The site on this target, a DUF4351 domain-containing protein from Acaryochloridaceae, posed a problem of mixed chemistry. Its helices and loops presented aromatic and aliphatic side chains alongside arginines and aspartates, so a binder had to cover an oily surface while accommodating charges of both signs. The starting point was a helical minibinder of 64 residues. All structures and binding effects described here were computed, and none was measured at the bench.

Target sequence: MAEFPQALSSLLTHAENTQIDQTLLPTRERFSIRLTVYCWRYLQKISEQIQTPIESLSAIQIKECIGTDTELLAGPQVDDHFVDWFSHLVNSSLKPLNAIALEEQVLINNLSLETIIGWYARKIVQ

Starting binder sequence: MSILEEAIKLFSKLSPENQAIFVEMFPDEVEEIIDEEYDEDMKDFKEILKIAYESVKEYKKKKQ

Structure prediction before any mutation:
Amino acid sequence: MAEFPQALSSLLTHAENTQIDQTLLPTRERFSIRLTVYCWRYLQKISEQIQTPIESLSAIQIKECIGTDTELLAGPQVDDHFVDWFSHLVNSSLKPLNAIALEEQVLINNLSLETIIGWYARKIVQ
Amino acid sequence: MSILEEAIKLFSKLSPENQAIFVEMFPDEVEEIIDEEYDEDMKDFKEILKIAYESVKEYKKKKQ
Repeated sequence: MAEFPQALSSLLTHAENTQIDQTLLPTRERFSIRLTVYCWRYLQKISEQIQTPIESLSAIQIKECIGTDTELLAGPQVDDHFVDWFSHLVNSSLKPLNAIALEEQVLINNLSLETIIGWYARKIVQ
Repeated sequence: MSILEEAIKLFSKLSPENQAIFVEMFPDEVEEIIDEEYDEDMKDFKEILKIAYESVKEYKKKKQ
């Protein structure tokens, strides 16, 4: 049995994971979607925690929140290198998230899984 | 740079223990990536990912 960090396992439901897998997109795009969605849900968590819109979060605020996240840090084998890695990943997710939010004319917090999937699907056709 | 390319860039710098966390986050995707045909953009990532994946499987066998 693989042991998945509890803080990350709660970010996506089984139904959402199935929805991504059912897209029939290539593995690279499905992986990119899953990374983006995990980061998106984590950004929503940070945004609510410090009462700051996702669009207004700074890289420093994101790293500080990750570095003090007791649920994430309680996971087995989590260390400072993982915190740095996850911080960079979350910050990098803002590029696609901002692009999607602009196209949809909504705030990042108000995106949907379907909207994120659709954006990645359209990139393949381009 | 895509979010996947960023993840790959930083993955090789993680300890084996932290690479195992990543493997546990995406078990089905990891298997698909390891089994895919040639992809030069992901070649180094696939090699490191395969080592991490096999380490997780070996650990689980010993634990059981």

Each trial mutated the baseline, meaning the best design up to that point. Mutations always refer to the binder, and residues of the target are identified as such.

Trial 1 combined I21→L, F26→L, D39→E and F45→Y. I21 had rested against target P5, Q77, V78 and F82, and F26 against target F31, R34, L35 and Y38. D39 had paired with target R28, and F45 had touched target F31. The takeaway was that predicted binding deteriorated. The variant could not be placed reliably on the target. Although each mutation was conservative, together they may have spoiled a close fit.

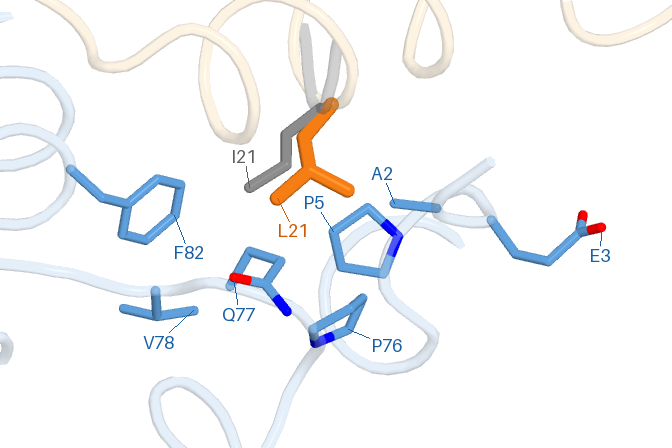
I21→L near target P5, Q77, V78 and F82, with the old side chain gray, the new one orange and target residues blue. The close-ups each come from a single predicted structure, whose polar contacts are dashed; the text follows the consensus of the predictions, so the two can differ.

Trial 2 made A7→E, L10→F, E36→A and K60→N. The backbone of A7 had hydrogen-bonded to target W85, and L10 had lain against target W85 and H88. E36 had hydrogen-bonded to target T27, while K60 only grazed target A2. The set counted as a loser for predicted binding, and its position on the target was uncertain. A new carboxylate and a larger ring may have crowded the target's tryptophan.

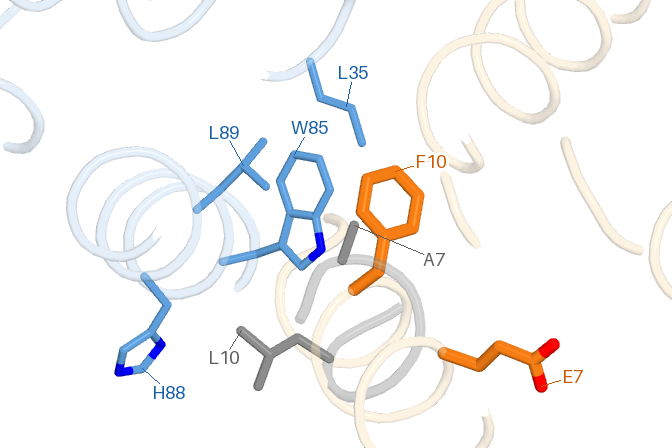
L10→F and A7→E, overlaid on the baseline pose, with target L35, W85, H88 and L89.

Trial 3 tested I3→K, E6→S, F11→V and E29→L. I3 had nestled among target S32, L35, L89 and S93, E6 had touched target S92, and F11 had brushed target W85. E29 had lain against target F31 and formed a salt bridge with target R34, though close to the like charge of target D21. The baseline was predicted to remain the better binder. No dependable complex emerged, possibly because a charge had entered a leucine-lined site while a salt bridge was removed.

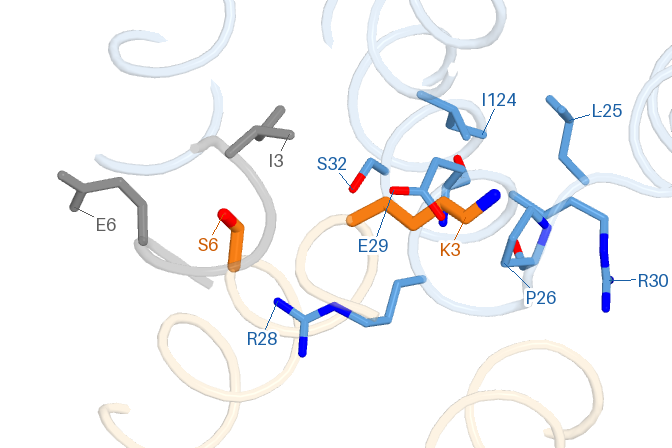
I3→K and E6→S, overlaid on the baseline pose, with target R28, R30 and S32.

Trial 4 grouped I3→K, I21→L, F22→V and E29→M. I3, I21 and E29 had contacted the target around its L35, F82 and R34, respectively, and F22 had touched target F31 and W85. The upshot was weaker predicted binding, with no trustworthy arrangement of the two chains. Valine probably could not span the target's aromatic rings as phenylalanine had, but any of the mutations could have contributed.

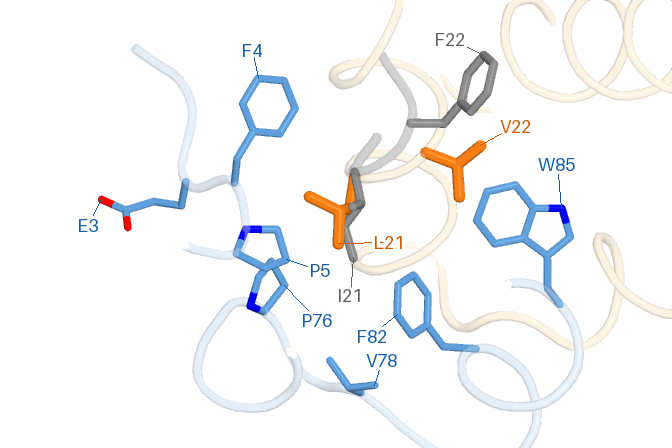
I21→L and F22→V with target F4, V78, F82 and W85.

Trial 5 paired L4→N with I21→L. L4 had leaned on target R28 and F31, and I21 on the target's F82 and neighboring loops. The pair came out as a loser in modelled binding, and the binding geometry was unresolved. Asparagine's polar amide was plausibly a poor partner for target F31. I21→L had now appeared in several weaker variants, but never alone.

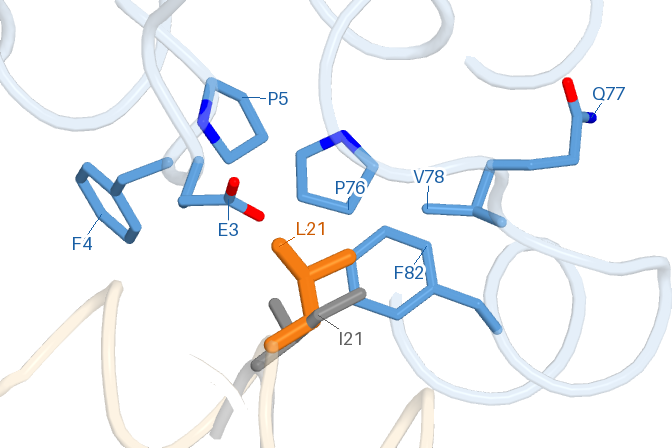
I21→L with target F4, P5, Q77, V78 and F82.

Trial 6 introduced E29→W and D39→F, replacing the acids that had formed salt bridges with target R34 and R28, respectively. The variant was predicted to roughly match the baseline, and it was not adopted. W29 packed against target L12, F31 and R34, F39 lay against target R28, and binder D41 took up a salt bridge with that arginine. Meanwhile, binder F26 lost touch with target F31, R34 and L35. The gains and losses seem to have cancelled, suggesting that neither original salt bridge was indispensable.

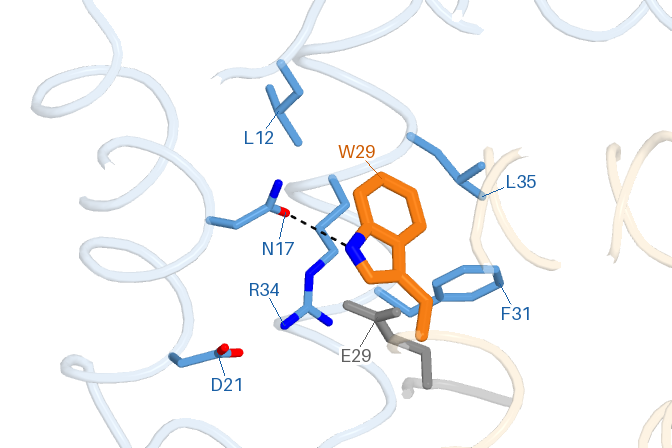
E29→W with target L12, D21, F31 and R34.

Trial 7 made I3→W and E32→Q. I3 had occupied the site by target L35 and L89, and E32 had paired with target R30. The takeaway was a decline in computed binding. The model settled on no convincing complex. The indole may have been too bulky for the site, or neutralizing E32 may have cost a useful attraction.

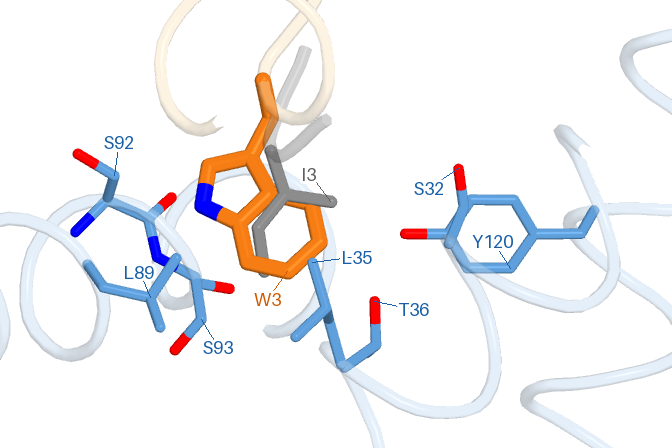
I3→W with target S32, L35, L89, S92 and S93.

Trial 8 combined I3→K, E17→A, E29→M and D41→E. I3 had touched target L35 and L89, E17 target Q77, and E29 target F31 and R34, while D41 had only skimmed target R28. This set rated as a loser for predicted binding and could not be positioned with confidence. As in trials 3 and 4, lysine at position 3 came with loss of the acid at 29, so their effects could not be separated.

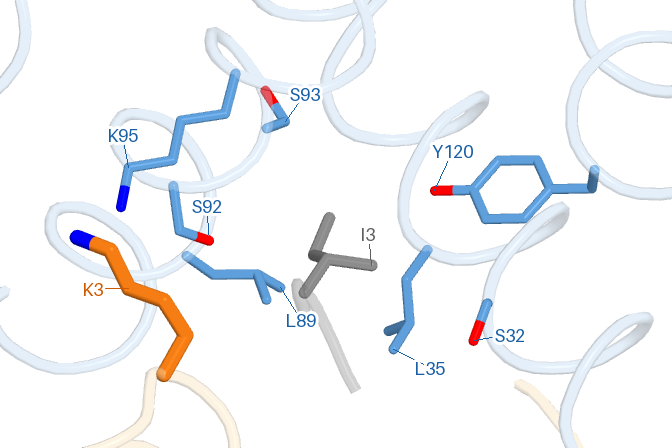
I3→K, overlaid on the baseline pose, with target L35, L89, S93 and K95.

Trial 9 tested S15→Y and I33→F. S15 had made marginal contact with target D79, and I33 had rested on target F31. The baseline was about matched in predicted binding and stayed in place. Y15 reached target H81, and F33 covered target T27 as well as F31. Binder N18 also gained a hydrogen bond to the backbone of target Q77, and binder E32 met target T27. The added contacts did not explain the flat result.

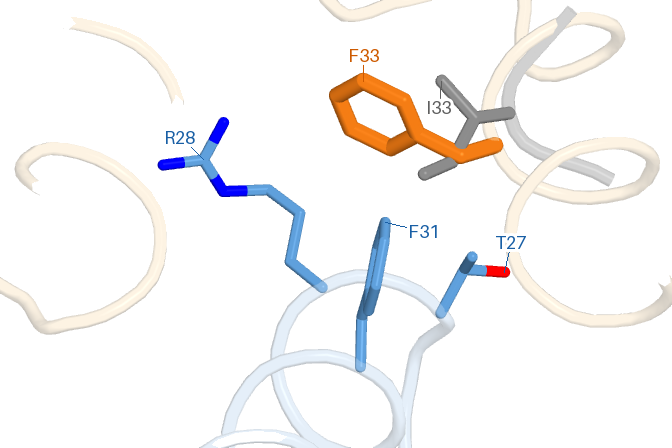
I33→F with target T27, R28 and F31.

Trial 10 made L10→A, L14→I, E29→L and I33→K. L10 and L14 had both lain against target W85, also touching target H88 and H81, respectively. E29 and I33 had shared target F31, with E29 also bridging to target R34. The upshot was that predicted binding fell, and no reliable binding mode was found. Alanine probably left target W85 less covered, while trading an acid for leucine and adding a lysine may have been unfavorable near target R34.

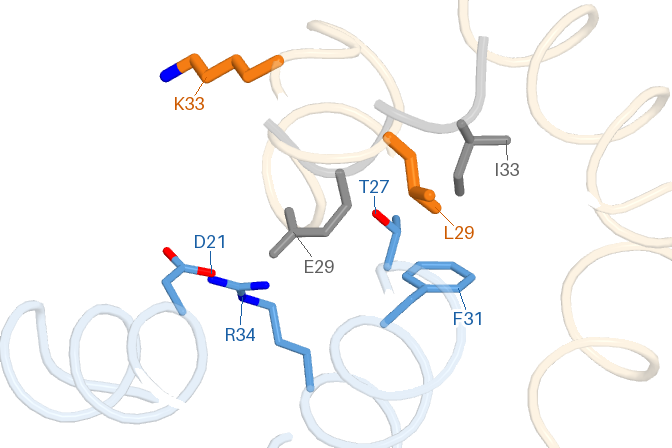
E29→L and I33→K with target D21, T27, F31 and R34.

Trial 11 grouped L10→Y, F22→A, E36→P and D41→N. L10 and F22 had both contacted target W85, with F22 also on target F31. E36 had hydrogen-bonded to target T27, and D41 had sat at the fringe of target R28. The set was a loser by a large margin in modelled binding, and its placement was uncertain. Removing the F22 ring could have opened a gap between the target's aromatics, and proline could have distorted the binder's loop.

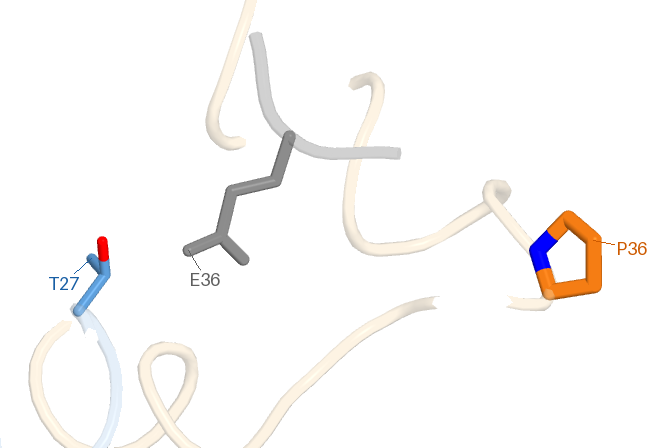
E36→P, overlaid on the baseline pose, with target T27.

Trial 12 paired L4→I with E24→V. L4 had touched target R28 and F31, and E24 had lain against target F4. The baseline was expected to stay the better binder. The variant yielded no credible complex to inspect. Both new residues were β-branched, which may have altered their fit or strained the binder's helices.

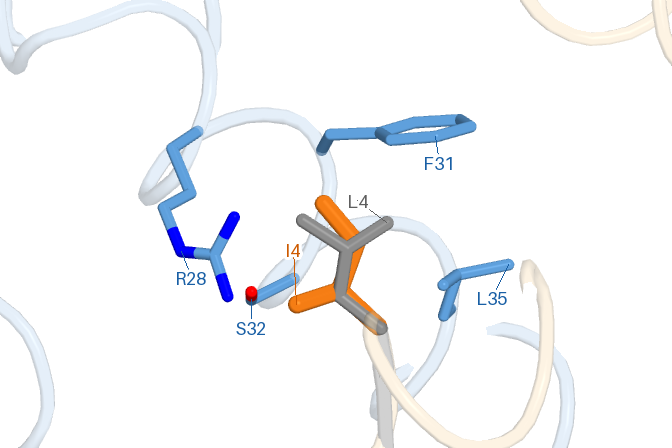
L4→I with target R28, F31, S32 and L35.

Trial 13 introduced E17→K and E29→D. E17 had rested against target Q77, and E29 had contacted target F31 and R34 while lying near target D21. The takeaway was that predicted binding improved greatly, and both mutations entered the baseline. K17 kept the contact with target Q77 and added a hydrogen bond to its backbone. D29 preserved the packing and the salt bridge to target R34, but no longer sat close to target D21.

Elsewhere, binder M25 reached target F86 and binder D41 paired with target R28, while binder I3 and E36 lost their packing on target L89 and T27, respectively. The shorter acid probably eased repulsion while the lysine secured the target's loop, although neither was tested alone.

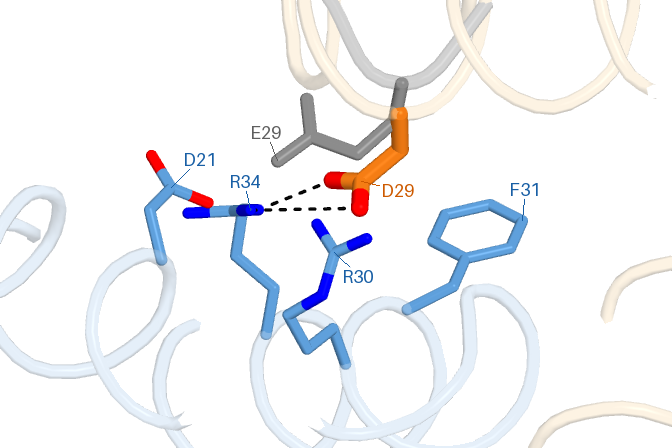
E29→D with target D21, R30, F31 and R34.

Trial 14 combined I21→K, F26→Q, D29→Y and F45→T. In the new baseline, I21 had packed against target F82 and W85. F26, D29 and F45 had all touched target F31, with F26 extending to target R34, L35 and Y38, and D29 bridging to target R34. The set counted as a heavy loser for predicted binding.

K21 touched only target F4, and T45 made no lasting contact. Q26 and Y29 stayed on target F31 and hydrogen-bonded to target R34, and Y29 also bonded to target D21. However, binder L10 left target W85, binder M25 left target F86, and binder D39 lost its salt bridge. The new hydrogen bonds apparently could not repay the lost nonpolar packing and charge pairing.

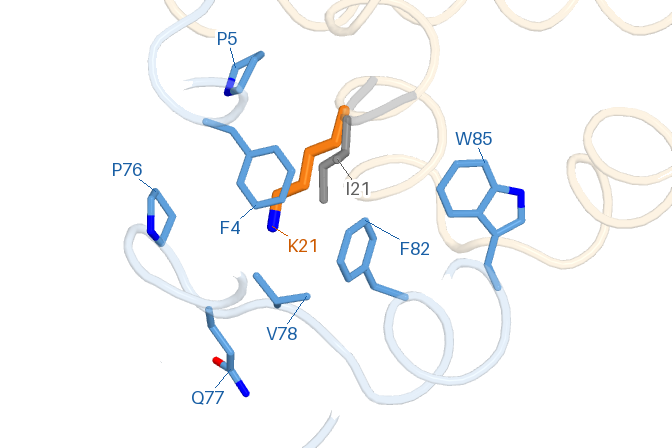
I21→K with target F4, V78, F82 and W85.

Trial 15 made I3→A, L14→F, I21→H and E24→R. I3 had touched target S32, L35, S92 and S93. L14 and I21 had shared target W85, with I21 also on target F82, and E24 had contacted target F4. The baseline was predicted to remain by far the better binder. The variant had no well-defined position on the target. Alanine may have underfilled its site, and histidine may have been too polar for the aromatic patch.

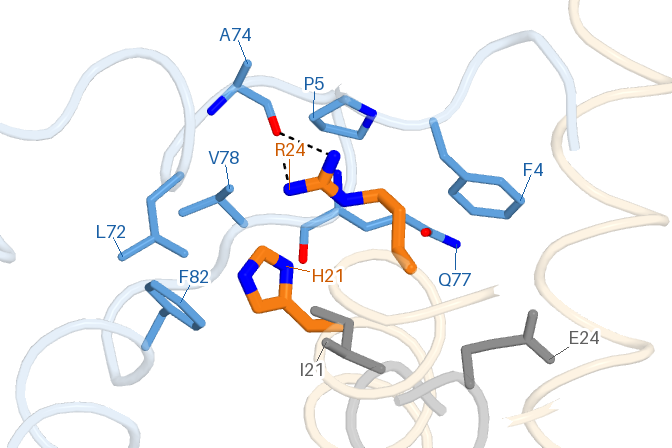
I21→H and E24→R with target F4, P5, V78 and F82.

Trial 16 paired K17→A with K63→N. K17 had hydrogen-bonded to the backbone of target Q77, and K63 had formed a salt bridge with target E3. The upshot was poorer computed binding. A17 still touched target Q77 but lacked the hydrogen bond, and N63 found no stable partner. This was consistent with a useful role for K17, though the lost salt bridge could also have accounted for the decline.

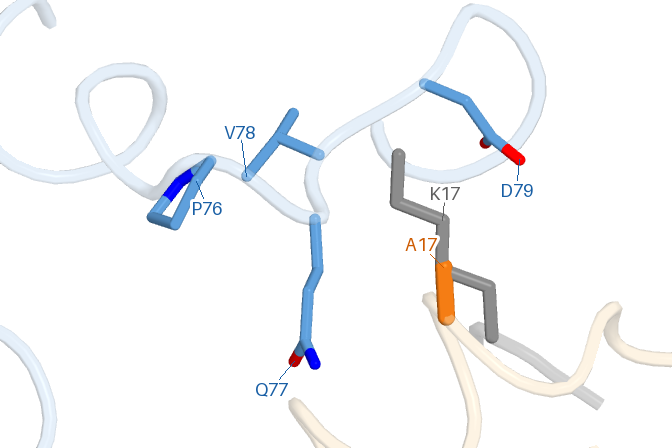
K17→A with target P76, Q77, V78 and D79.

Trial 17 tested N18→Q, M25→L, E36→P and M42→Y. N18 had hydrogen-bonded to target D79 and W85, and M25 had reached among target F4, L8, Y38, W85 and F86. E36 had bonded to target T27, and M42 had lain against target R28. The set rated as a loser for predicted binding, by a wide margin.

L25 retained only target L8 and Y38. Q18 kept target D79 but exchanged target W85 for Q77 and F82, and binder K17 lost its bond to the backbone of target Q77. P36 made no persistent contact, while Y42 added a hydrogen bond to target R28. Branched leucine probably lacked methionine's reach, though the reduced contact with target W85 involved both positions 18 and 25.

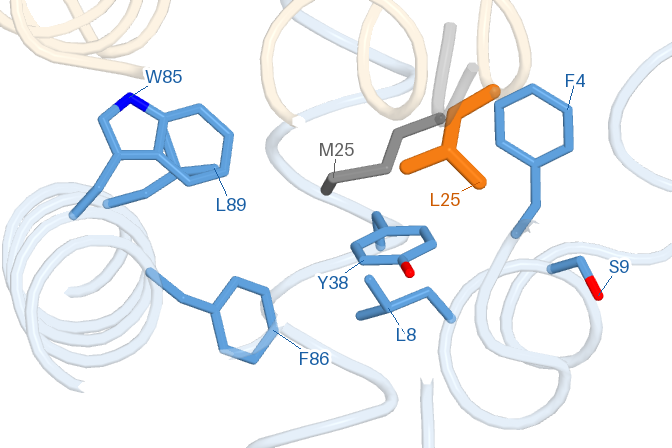
M25→L with target F4, L8, Y38, W85 and F86.

Trial 18 made I3→F, Y38→V, I48→L and K60→R. I3 had touched target S32, L35, S92 and S93, while the other residues had no sustained contact with the target. The baseline was outperformed in predicted binding, and all four mutations were carried forward. F3 gave up target S32, kept the rest, and added target T36, L89 and P96. Binder M1 gained a backbone hydrogen bond to target K95, and binder E6 left target S92. The phenyl ring probably filled the site better. The other new residues stayed off the interface, but indirect effects from them could not be excluded.

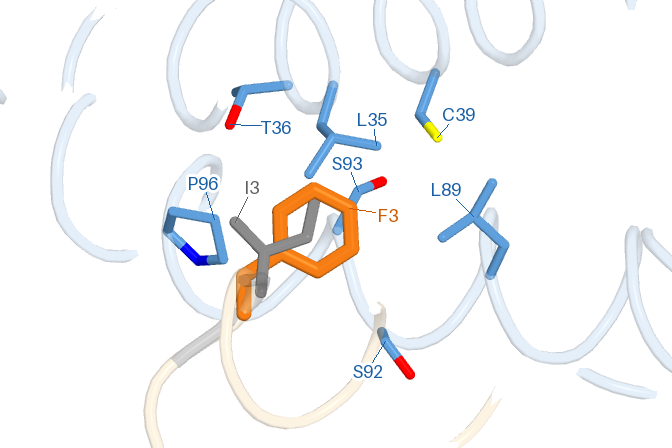
I3→F with target L35, T36, L89, S92, S93 and P96.

Trial 19 combined F3→L, L14→Y, F22→L and E32→T. F3 had stretched from target L35 to P96, L14 had touched target W85, and F22 had spanned target F31 and W85. E32 had paired with target R30 while sitting near target D21. The takeaway was that predicted binding deteriorated sharply.

L3 fell short of target P96, L22 lost target F31 and merely grazed target W85, and T32 scarcely reached target R30. Y14 added target H81, and binder E36 took over the salt bridge to target R30. Hydrogen bonds from binder M1 to target K95 and from binder N18 to target W85 disappeared. Shrinking both phenylalanines likely loosened the interface, although no single mutation was isolated.

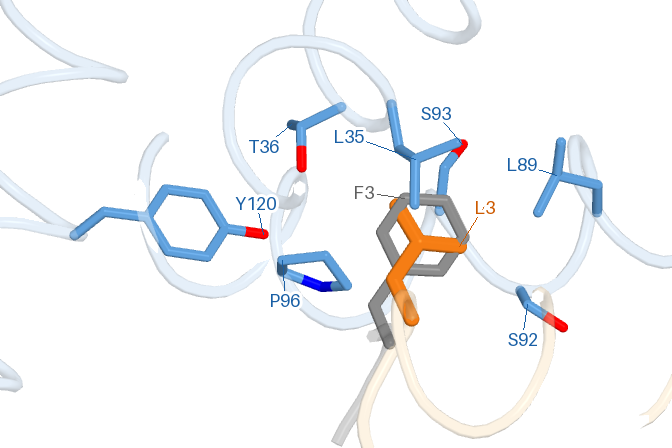
F3→L with target L35, T36, L89, S93 and P96.

The best design overall came from trial 18 and carried I3→F, E17→K, E29→D, Y38→V, I48→L and K60→R. It had a confidently modelled interface and was predicted to bind far better than the start.

Final binder sequence: MSFLEEAIKLFSKLSPKNQAIFVEMFPDDVEEIIDEEVDEDMKDFKELLKIAYESVKEYRKKKQ

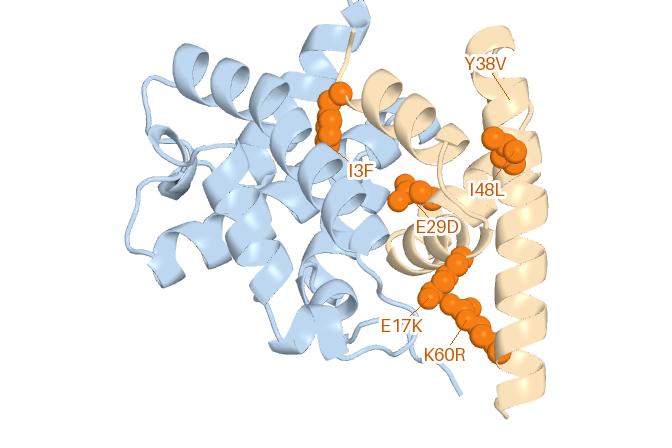
The whole final complex, with the target pale blue, the binder pale orange and the side chains that differ from the start as orange spheres.

The predictions favored close nonpolar coverage of target F31 and W85. Binder L4, F26, I33 and F45 covered the former, binder L10, L14, I21 and M25 covered the latter, and binder F22 spanned both. The favored side chains were phenylalanine at 22 and 26, isoleucine at 21 and a long, flexible methionine at 25. At position 3, phenylalanine suited the site between target L35 and P96, whereas alanine, leucine, lysine and tryptophan appeared only in variants predicted to be weaker.

Among the binder's polar residues, the predictions favored lysine at 17 for the backbone of target Q77, asparagine at 18 for target W85, and a short acid at 29 that reached target R34 while avoiding target D21. Binder E32 paired with target R30, and binder D39 and D41 with target R28, although aromatics at 29 and 39 were tolerated together in the starting design. The changes to avoid appeared to be shrinking the central aromatics, placing charged or polar groups at the nonpolar positions, and trading packing for extra hydrogen bonds. Because every trial changed several residues, these preferences remained inferences from combinations.